Designing a nanobody against D-alanyl carrier protein

How does a binder hold on to a small, acidic protein? Burying oily side chains can pay well, but any charge buried along with them gives up its water and needs a partner. The target here is the D-alanyl carrier protein of Bacillus mycoides, and the binder is a nanobody. All structures and changes in binding come from computer predictions, and none is measured.

Target sequence: MAEFKEQVLDILEEVCENDIVKENLDVQLFEEGILDSFAVVSLLVEFQERLEIEVSISDFDRDEWATPNMVIKKLEEIR

Starting nanobody: QVQLVESGGGPVEAGGSLRLSCAASGRSFEDYLIAWFRQAPGKEREFLSVLRVARGIQSIADSVKGRFTMSRDPAKITVYLQMNGLKPEDTAVYYCAARRYRSSGGRPRLSTAVDWGQGTQVTVSS

A model of the two together, with the target as the first chain:
Amino acid sequence: MAEFKEQVLDILEEVCENDIVKENLDVQLFEEGILDSFAVVSLLVEFQERLEIEVSISDFDRDEWATPNMVIKKLEEIR
Amino acid sequence: QVQLVESGGGPVEAGGSLRLSCAASGRSFEDYLIAWFRQAPGKEREFLSVLRVARGIQSIADSVKGRFTMSRDPAKITVYLQMNGLKPEDTAVYYCAARRYRSSGGRPRLSTAVDWGQGTQVTVSS
Repeated sequence: MAEFKEQVLDILEEVCENDIVKENLDVQLFEEGILDSFAVVSLLVEFQERLEIEVSISDFDRDEWATPNMVIKKLEEIR
Repeated sequence: QVQLVESGGGPVEAGGSLRLSCAASGRSFEDYLIAWFRQAPGKEREFLSVLRVARGIQSIADSVKGRFTMSRDPAKITVYLQMNGLKPEDTAVYYCAARRYRSSGGRPRLSTAVDWGQGTQVTVSS
């Protein structure tokens, strides 16, 4: 649980090159310009490589995956 | 930085096939995440596919899954987008783009800098 959460946050921080994702787990990733379309596909590749979780781009909903907390929750539901 | 040059576009009849090339120049081709996007007139840019060059891991957008595939040729420092069963709605400018994994003795990190190609036009007639 805590290790998985930390892995997800590490991936977010690394792909976005932005520590805010670890400082504010409710930051709005798309509205704040932290994620764009290429960043999203980069995340999905990293989720597959590092967490062994496959998420299709069509399932990555900007409203349902909008914050670090929501990303963690969605990935926990899938794994 | 990497310079990317797309080629292989052009006119094609519906049902036909094209293979687009994205030739890269620069160091460390294996360090790249390379993606294809397209943009039709008056529409937003659409993600099509992405390839982690070193791992061969790829993801294809559902809208083109089964018709489009990516491949790579490290000897030519090139990635390809094979497009089969083309439809008029596939008409667009196709772009490749790259982000580089960088490491300074730690886990590789993706650079936020994106290198874009100039684009190649695909026109599918009915």

Residues are numbered sequentially along each chain, without an antibody numbering scheme. Every mutation is in the binder, and each design is compared with the baseline, the best design so far.

1. Problem: Before we order L33Y with R109K, do they hurt binding? Solution: Yes, predicted binding suffers badly. Binder Leu33, in CDR1, lies against target Phe38, Ser42 and Val45, while Arg109, in CDR3, forms a salt bridge with target Glu13. The variant has no reliable pose. A rigid tyrosine ring may crowd the site, but either mutation could be responsible.

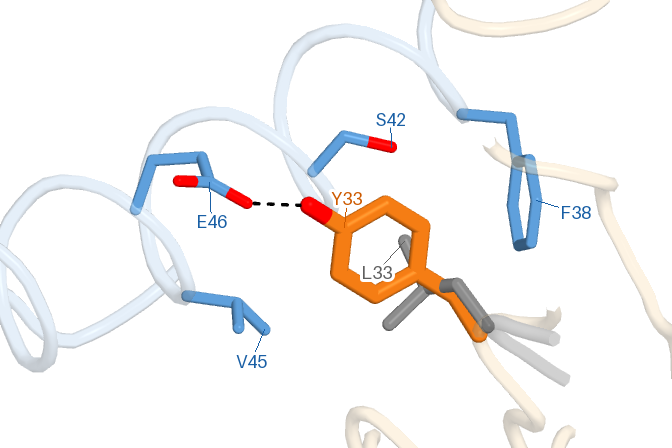
L33Y beside target Phe38, Ser42, Val45 and Glu46, with the old side chain gray, the new one orange and target residues blue. Dashes in these pictures mark polar contacts in a single prediction; a bond that most other predictions lack is treated as absent in the text.

2. Problem: Following Y101I, how does the binder compare with the baseline? Solution: It is predicted to bind worse. Tyr101, in CDR3, rests against target Glu46 and hydrogen-bonds to it. The new pose is uncertain, but isoleucine has no hydroxyl to offer a carboxylate, which probably explains the loss.

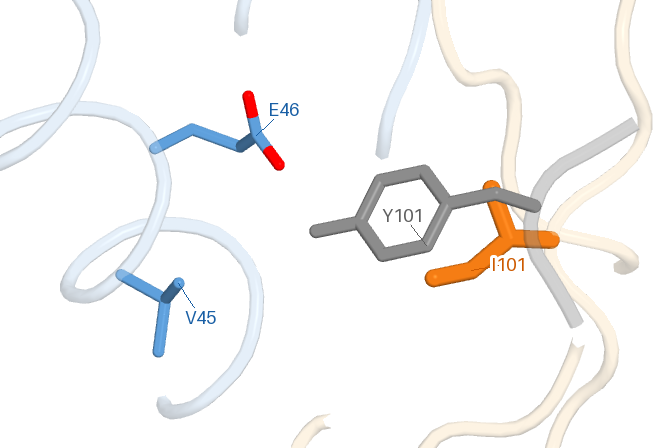
Y101I with target Val45 and Glu46.

3. Problem: Would A35D and R99S strengthen the grip? Solution: No, the modelled grip weakens greatly. Binder Ala35 (CDR1) and Arg99 (CDR3) both contact target Phe38, and Arg99 also hydrogen-bonds to target Ser42 and the Val15 backbone. No dependable pose emerges. Aspartate may put a charge against the ring, and serine is probably too short to replace arginine.

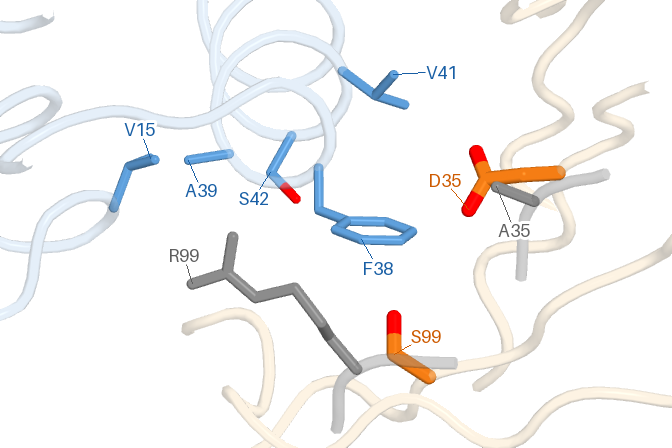
R99S and A35D near target Val15, Phe38 and Ser42.

4. Problem: Does L33K with L110A hurt binding? Solution: Yes, the prediction is far worse. Lysine brings a charge to where Leu33 covers target Phe38 and Val45, whereas Leu110, in CDR3, only grazes the target. Burying that charge is the likelier cost, though the pair gives no trustworthy pose to check.

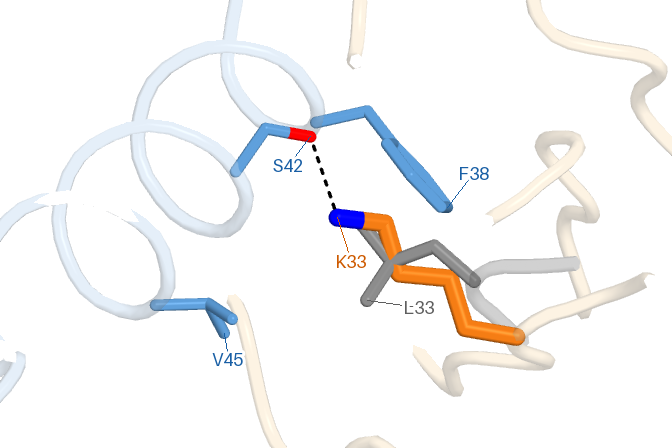
L33K with target Phe38, Ser42 and Val45.

5. Problem: How does the binder compare after R55E and L110R? Solution: It is expected to bind worse. Arg55, in CDR2, forms a salt bridge with target Glu49, and glutamate would turn that attraction into repulsion. With the pose unresolved, we cannot tell what Arg110 contributes.

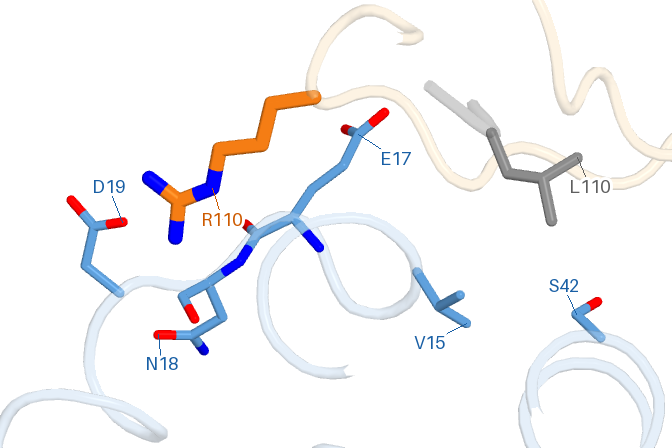
L110R laid onto the baseline's pose, near target Val15, Glu17 and Ser42.

6. Problem: Would L33K and R107Q tighten the hold? Solution: No, the predicted hold is much weaker. Arg107, in CDR3, sits close to the like-charged target Arg50, so glutamine might ease a repulsion, yet no convincing pose results. Both designs containing Lys33 fare badly, which casts suspicion on it without isolating it.

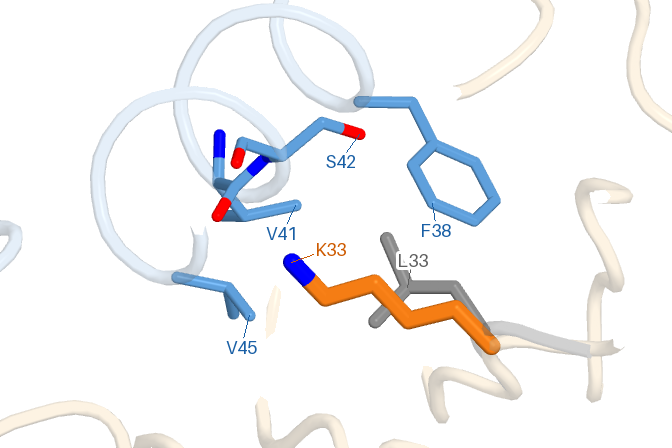
L33K laid onto the baseline's pose, near target Phe38, Val41, Ser42 and Val45.

7. Problem: Do Q58R and A113L hurt binding? Solution: No, they are predicted to help. Gln58, in CDR2, has no steady contact, but arginine reaches across target Val45 to form a salt bridge with Glu49. Position 113, in CDR3, has no lasting contact before or after. Elsewhere, binder Phe37 gains target Ser37 and Val41, and Arg107 pairs with target Glu46. Arg58 is the plausible cause, although untested alone. Both mutations enter the baseline.

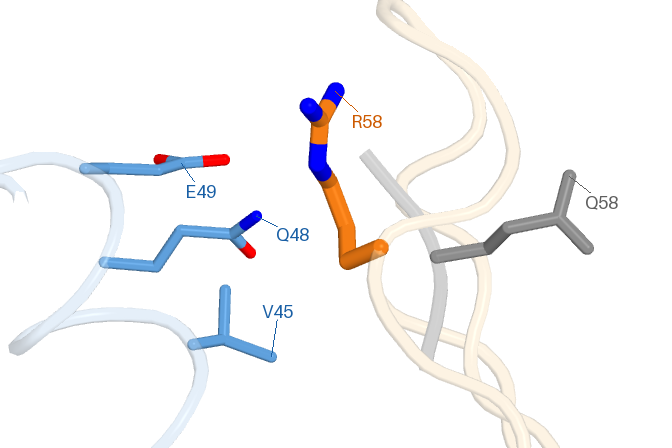
Q58R with target Val45, Gln48 and Glu49.

8. Problem: Where do R99W and L110R leave the binder against the baseline? Solution: Its computed binding is worse. Trp99 keeps the hydrogen bond to target Ser42 but loses the one to the Val15 backbone, while Arg110 gains a salt bridge with target Glu17. The pose shifts, and binder Ala35 and Phe37 lose contacts, suggesting that the bulky indole disturbs the fit around target Phe38.

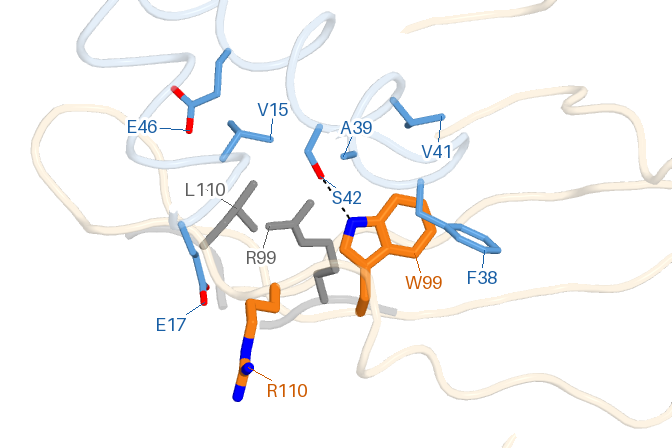
R99W and L110R near target Val15, Glu17, Phe38, Val41 and Ser42.

9. Problem: Would A35S and L110Y strengthen the grip? Solution: No, the predicted grip is far weaker. Serine adds a hydroxyl where Ala35 meets target Phe38, and tyrosine adds bulk where Leu110 skims target Glu14, Glu17, Ser42 and Glu46. Either could interfere, and the pose is too uncertain to say which.

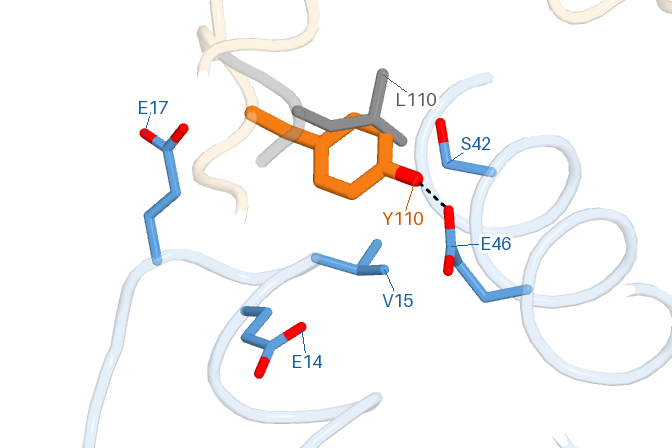
L110Y among target Glu14, Glu17, Ser42 and Glu46.

10. Problem: Is R52L with L110K harmful to binding? Solution: Yes, modelled binding suffers. In CDR2, Leu52 touches target Val45 and Glu49 but gives up the salt bridge from Arg52 to Glu49. Lys110 only brushes target Glu17, and binder Tyr101 loses its hydrogen bond to Glu46. The added nonpolar contact apparently cannot repay these polar losses.

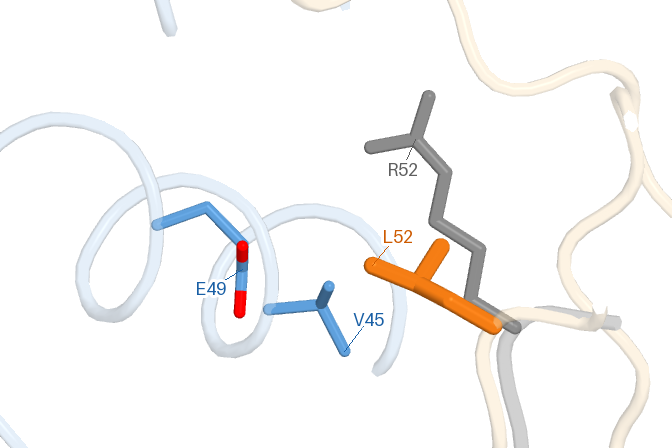
R52L with target Val45 and Glu49.

11. Problem: Following R99L and T112R, how does the binder compare? Solution: It is predicted to bind far worse. Leucine cannot make the side-chain hydrogen bonds of Arg99, and arginine may be too large where Thr112, in CDR3, nestles against target Cys16 and Glu17. Without a reliable pose, both explanations remain guesses.

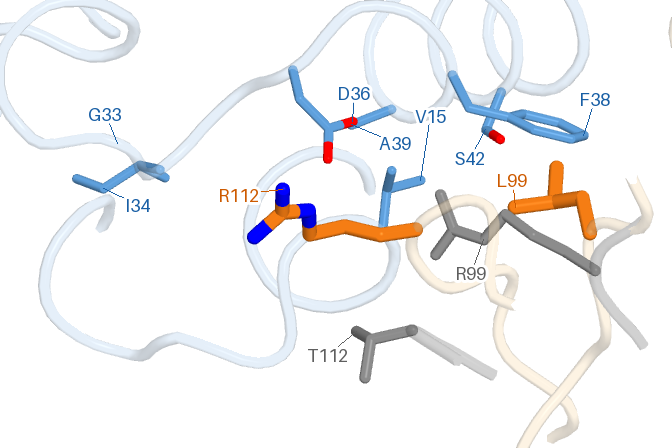
T112R and R99L laid onto the baseline's pose, near target Val15, Asp36, Phe38 and Ser42.

12. Problem: Would R55N and A97I improve the hold? Solution: No, the computed hold weakens. The shorter, neutral Asn55 hardly reaches target Glu49, and the salt bridge disappears. Ile97, in CDR3, contacts target Phe38 as alanine does, but binder Arg58 slips off Val45. Lost charge pairing is a likely cost, and crowding may add to it.

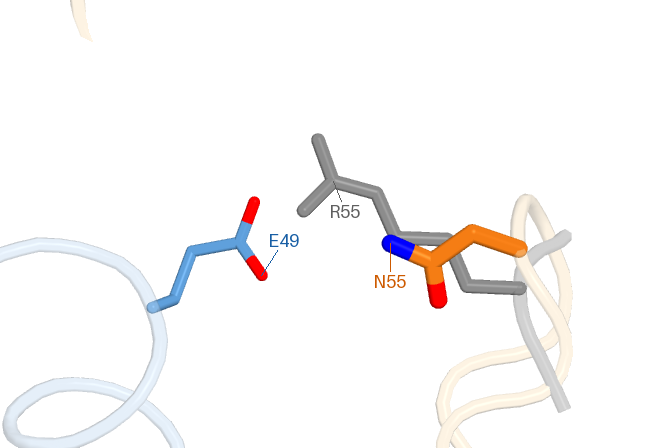
R55N with target Glu49.

13. Problem: Do R58Y and R107L hurt binding? Solution: Yes, predicted binding falls. Tyr58 lies along target Val45, Gln48 and Glu49, trading a salt bridge for a hydrogen bond. Leu107 escapes target Arg50 but forfeits the salt bridges that Arg107 makes in this baseline with Glu14 and Glu46. On balance, positive charge seems to suit this acidic surface better.

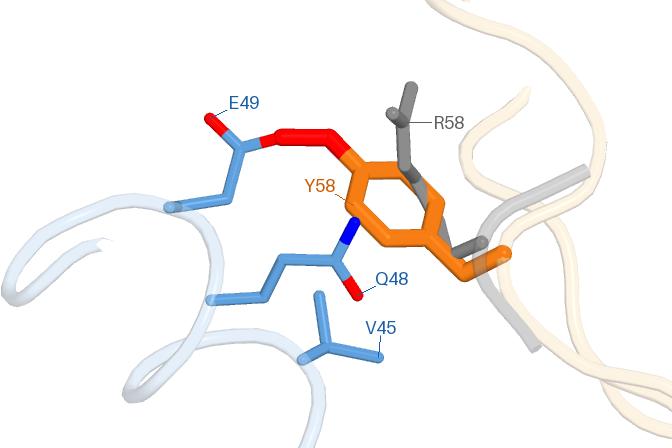
R58Y with target Val45, Gln48 and Glu49.

14. Problem: How does the binder stand after L33M and R109K? Solution: It is predicted to bind better. Met33 contacts the same target Phe38, Ser42 and Val45 as leucine, and Lys109 touches target Glu14 more lightly than arginine. These contacts do not explain the gain, though flexible methionine may settle in more comfortably. Both mutations join the baseline. The presence of R109K here hints that tyrosine is the trouble in design 1.

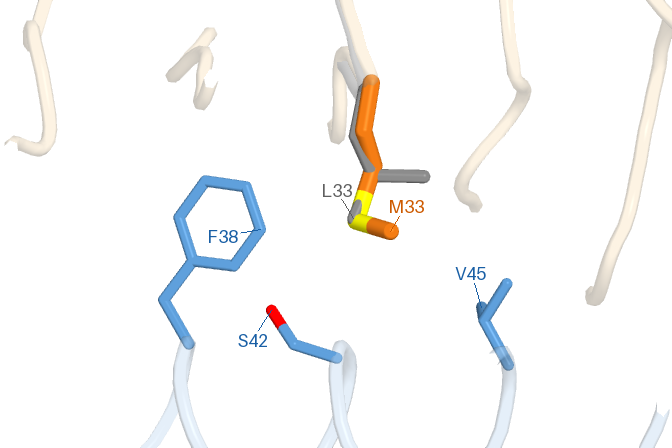
L33M with target Phe38, Ser42 and Val45.

15. Problem: Would R99Y strengthen the grip? Solution: No, the modelled grip weakens sharply. Tyr99 hydrogen-bonds to the backbone of target Phe38 but abandons Val15 and Ser42, while binder Met33 and Ala35 lose touch with Phe38. The ring seems to disrupt its neighbours' packing. This lone mutation supports what the serine, tryptophan and leucine designs suggest: arginine's slim reach and polar tip are hard to replace.

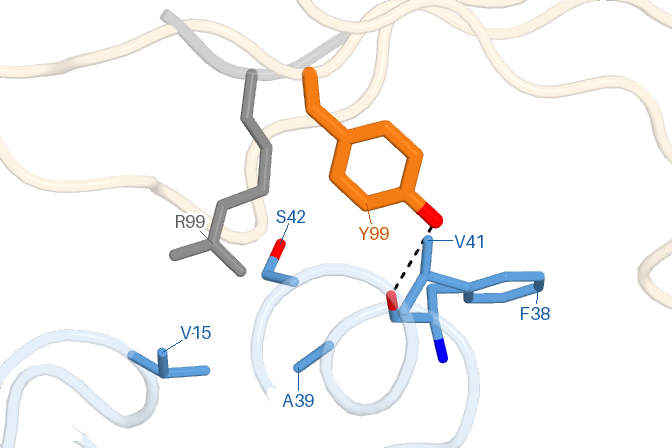
R99Y near target Val15, Phe38, Val41 and Ser42.

16. Problem: Before we order T112G, does it hurt binding? Solution: No, it is predicted to help greatly. Thr112 leans on target Glu17 and hydrogen-bonds to it, whereas glycine makes only a backbone hydrogen bond. Binder Arg99 gains a salt bridge with Glu17 while losing its bond to Ser42. Removing the side chain may let the loop settle and make room for this pairing. T112G enters the baseline.

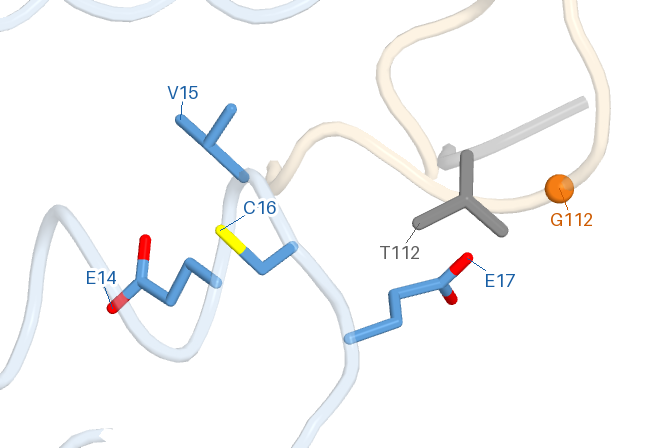
T112G beside target Glu14, Val15, Cys16 and Glu17.

17. Problem: Following M33A and R52Y, how does the binder compare? Solution: It is expected to bind far worse. Alanine probably leaves a gap over target Phe38 and Val45, and tyrosine cannot keep the salt bridge from Arg52 to target Glu49. No clear pose emerges to apportion the loss.

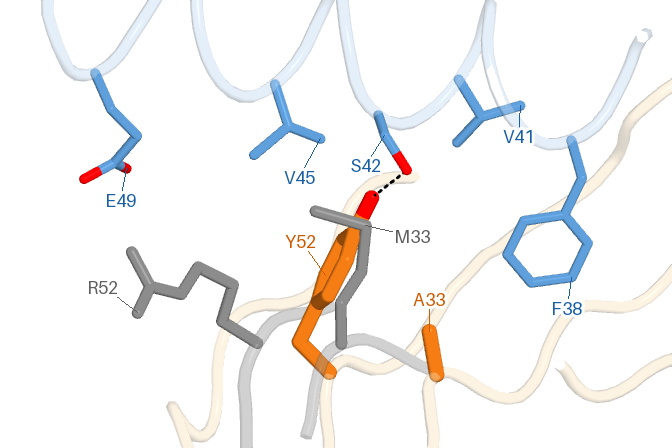
R52Y and M33A near target Phe38, Val45 and Glu49.

The best overall is design 16, which carries L33M, Q58R, R109K, T112G and A113L. It has a confidently modelled interface and is predicted to bind far better than the starting nanobody.

Final sequence: QVQLVESGGGPVEAGGSLRLSCAASGRSFEDYMIAWFRQAPGKEREFLSVLRVARGIRSIADSVKGRFTMSRDPAKITVYLQMNGLKPEDTAVYYCAARRYRSSGGRPKLSGLVDWGQGTQVTVSS

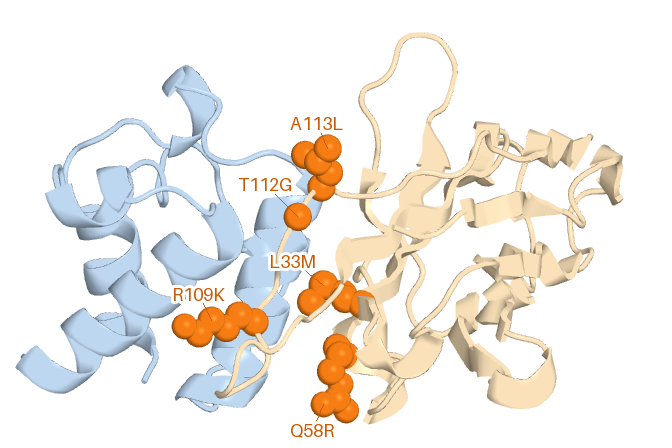
The final complex, with the target pale blue, the binder pale orange and the side chains that differ from the start as orange spheres.

What does this target want? The predictions favor a snug nonpolar cover over its Phe38, Val41 and Val45, supplied by binder Met33, Phe37, Phe47, Val50, Ala97 and Val114. Position 33 appears to suit a medium-sized hydrophobic side chain, and positions 35 and 97 are best left as alanine on this evidence.

Around that patch, they favor partners for the target's glutamates: binder Arg52, Arg55 and Arg58 for Glu49, Tyr101 for Glu46, and Arg107 for Glu14. Binder Arg99 ties the regions together, touching target Phe38 while reaching Glu17 and the Val15 backbone, and glycine is preferred at 112.

The predictions argue against replacing Arg99, removing the positive charges that face the glutamates, and adding charge or bulky rings beside target Phe38. Much of this rests on paired mutations, and the cleanest evidence is for Arg99, Tyr101 and Gly112.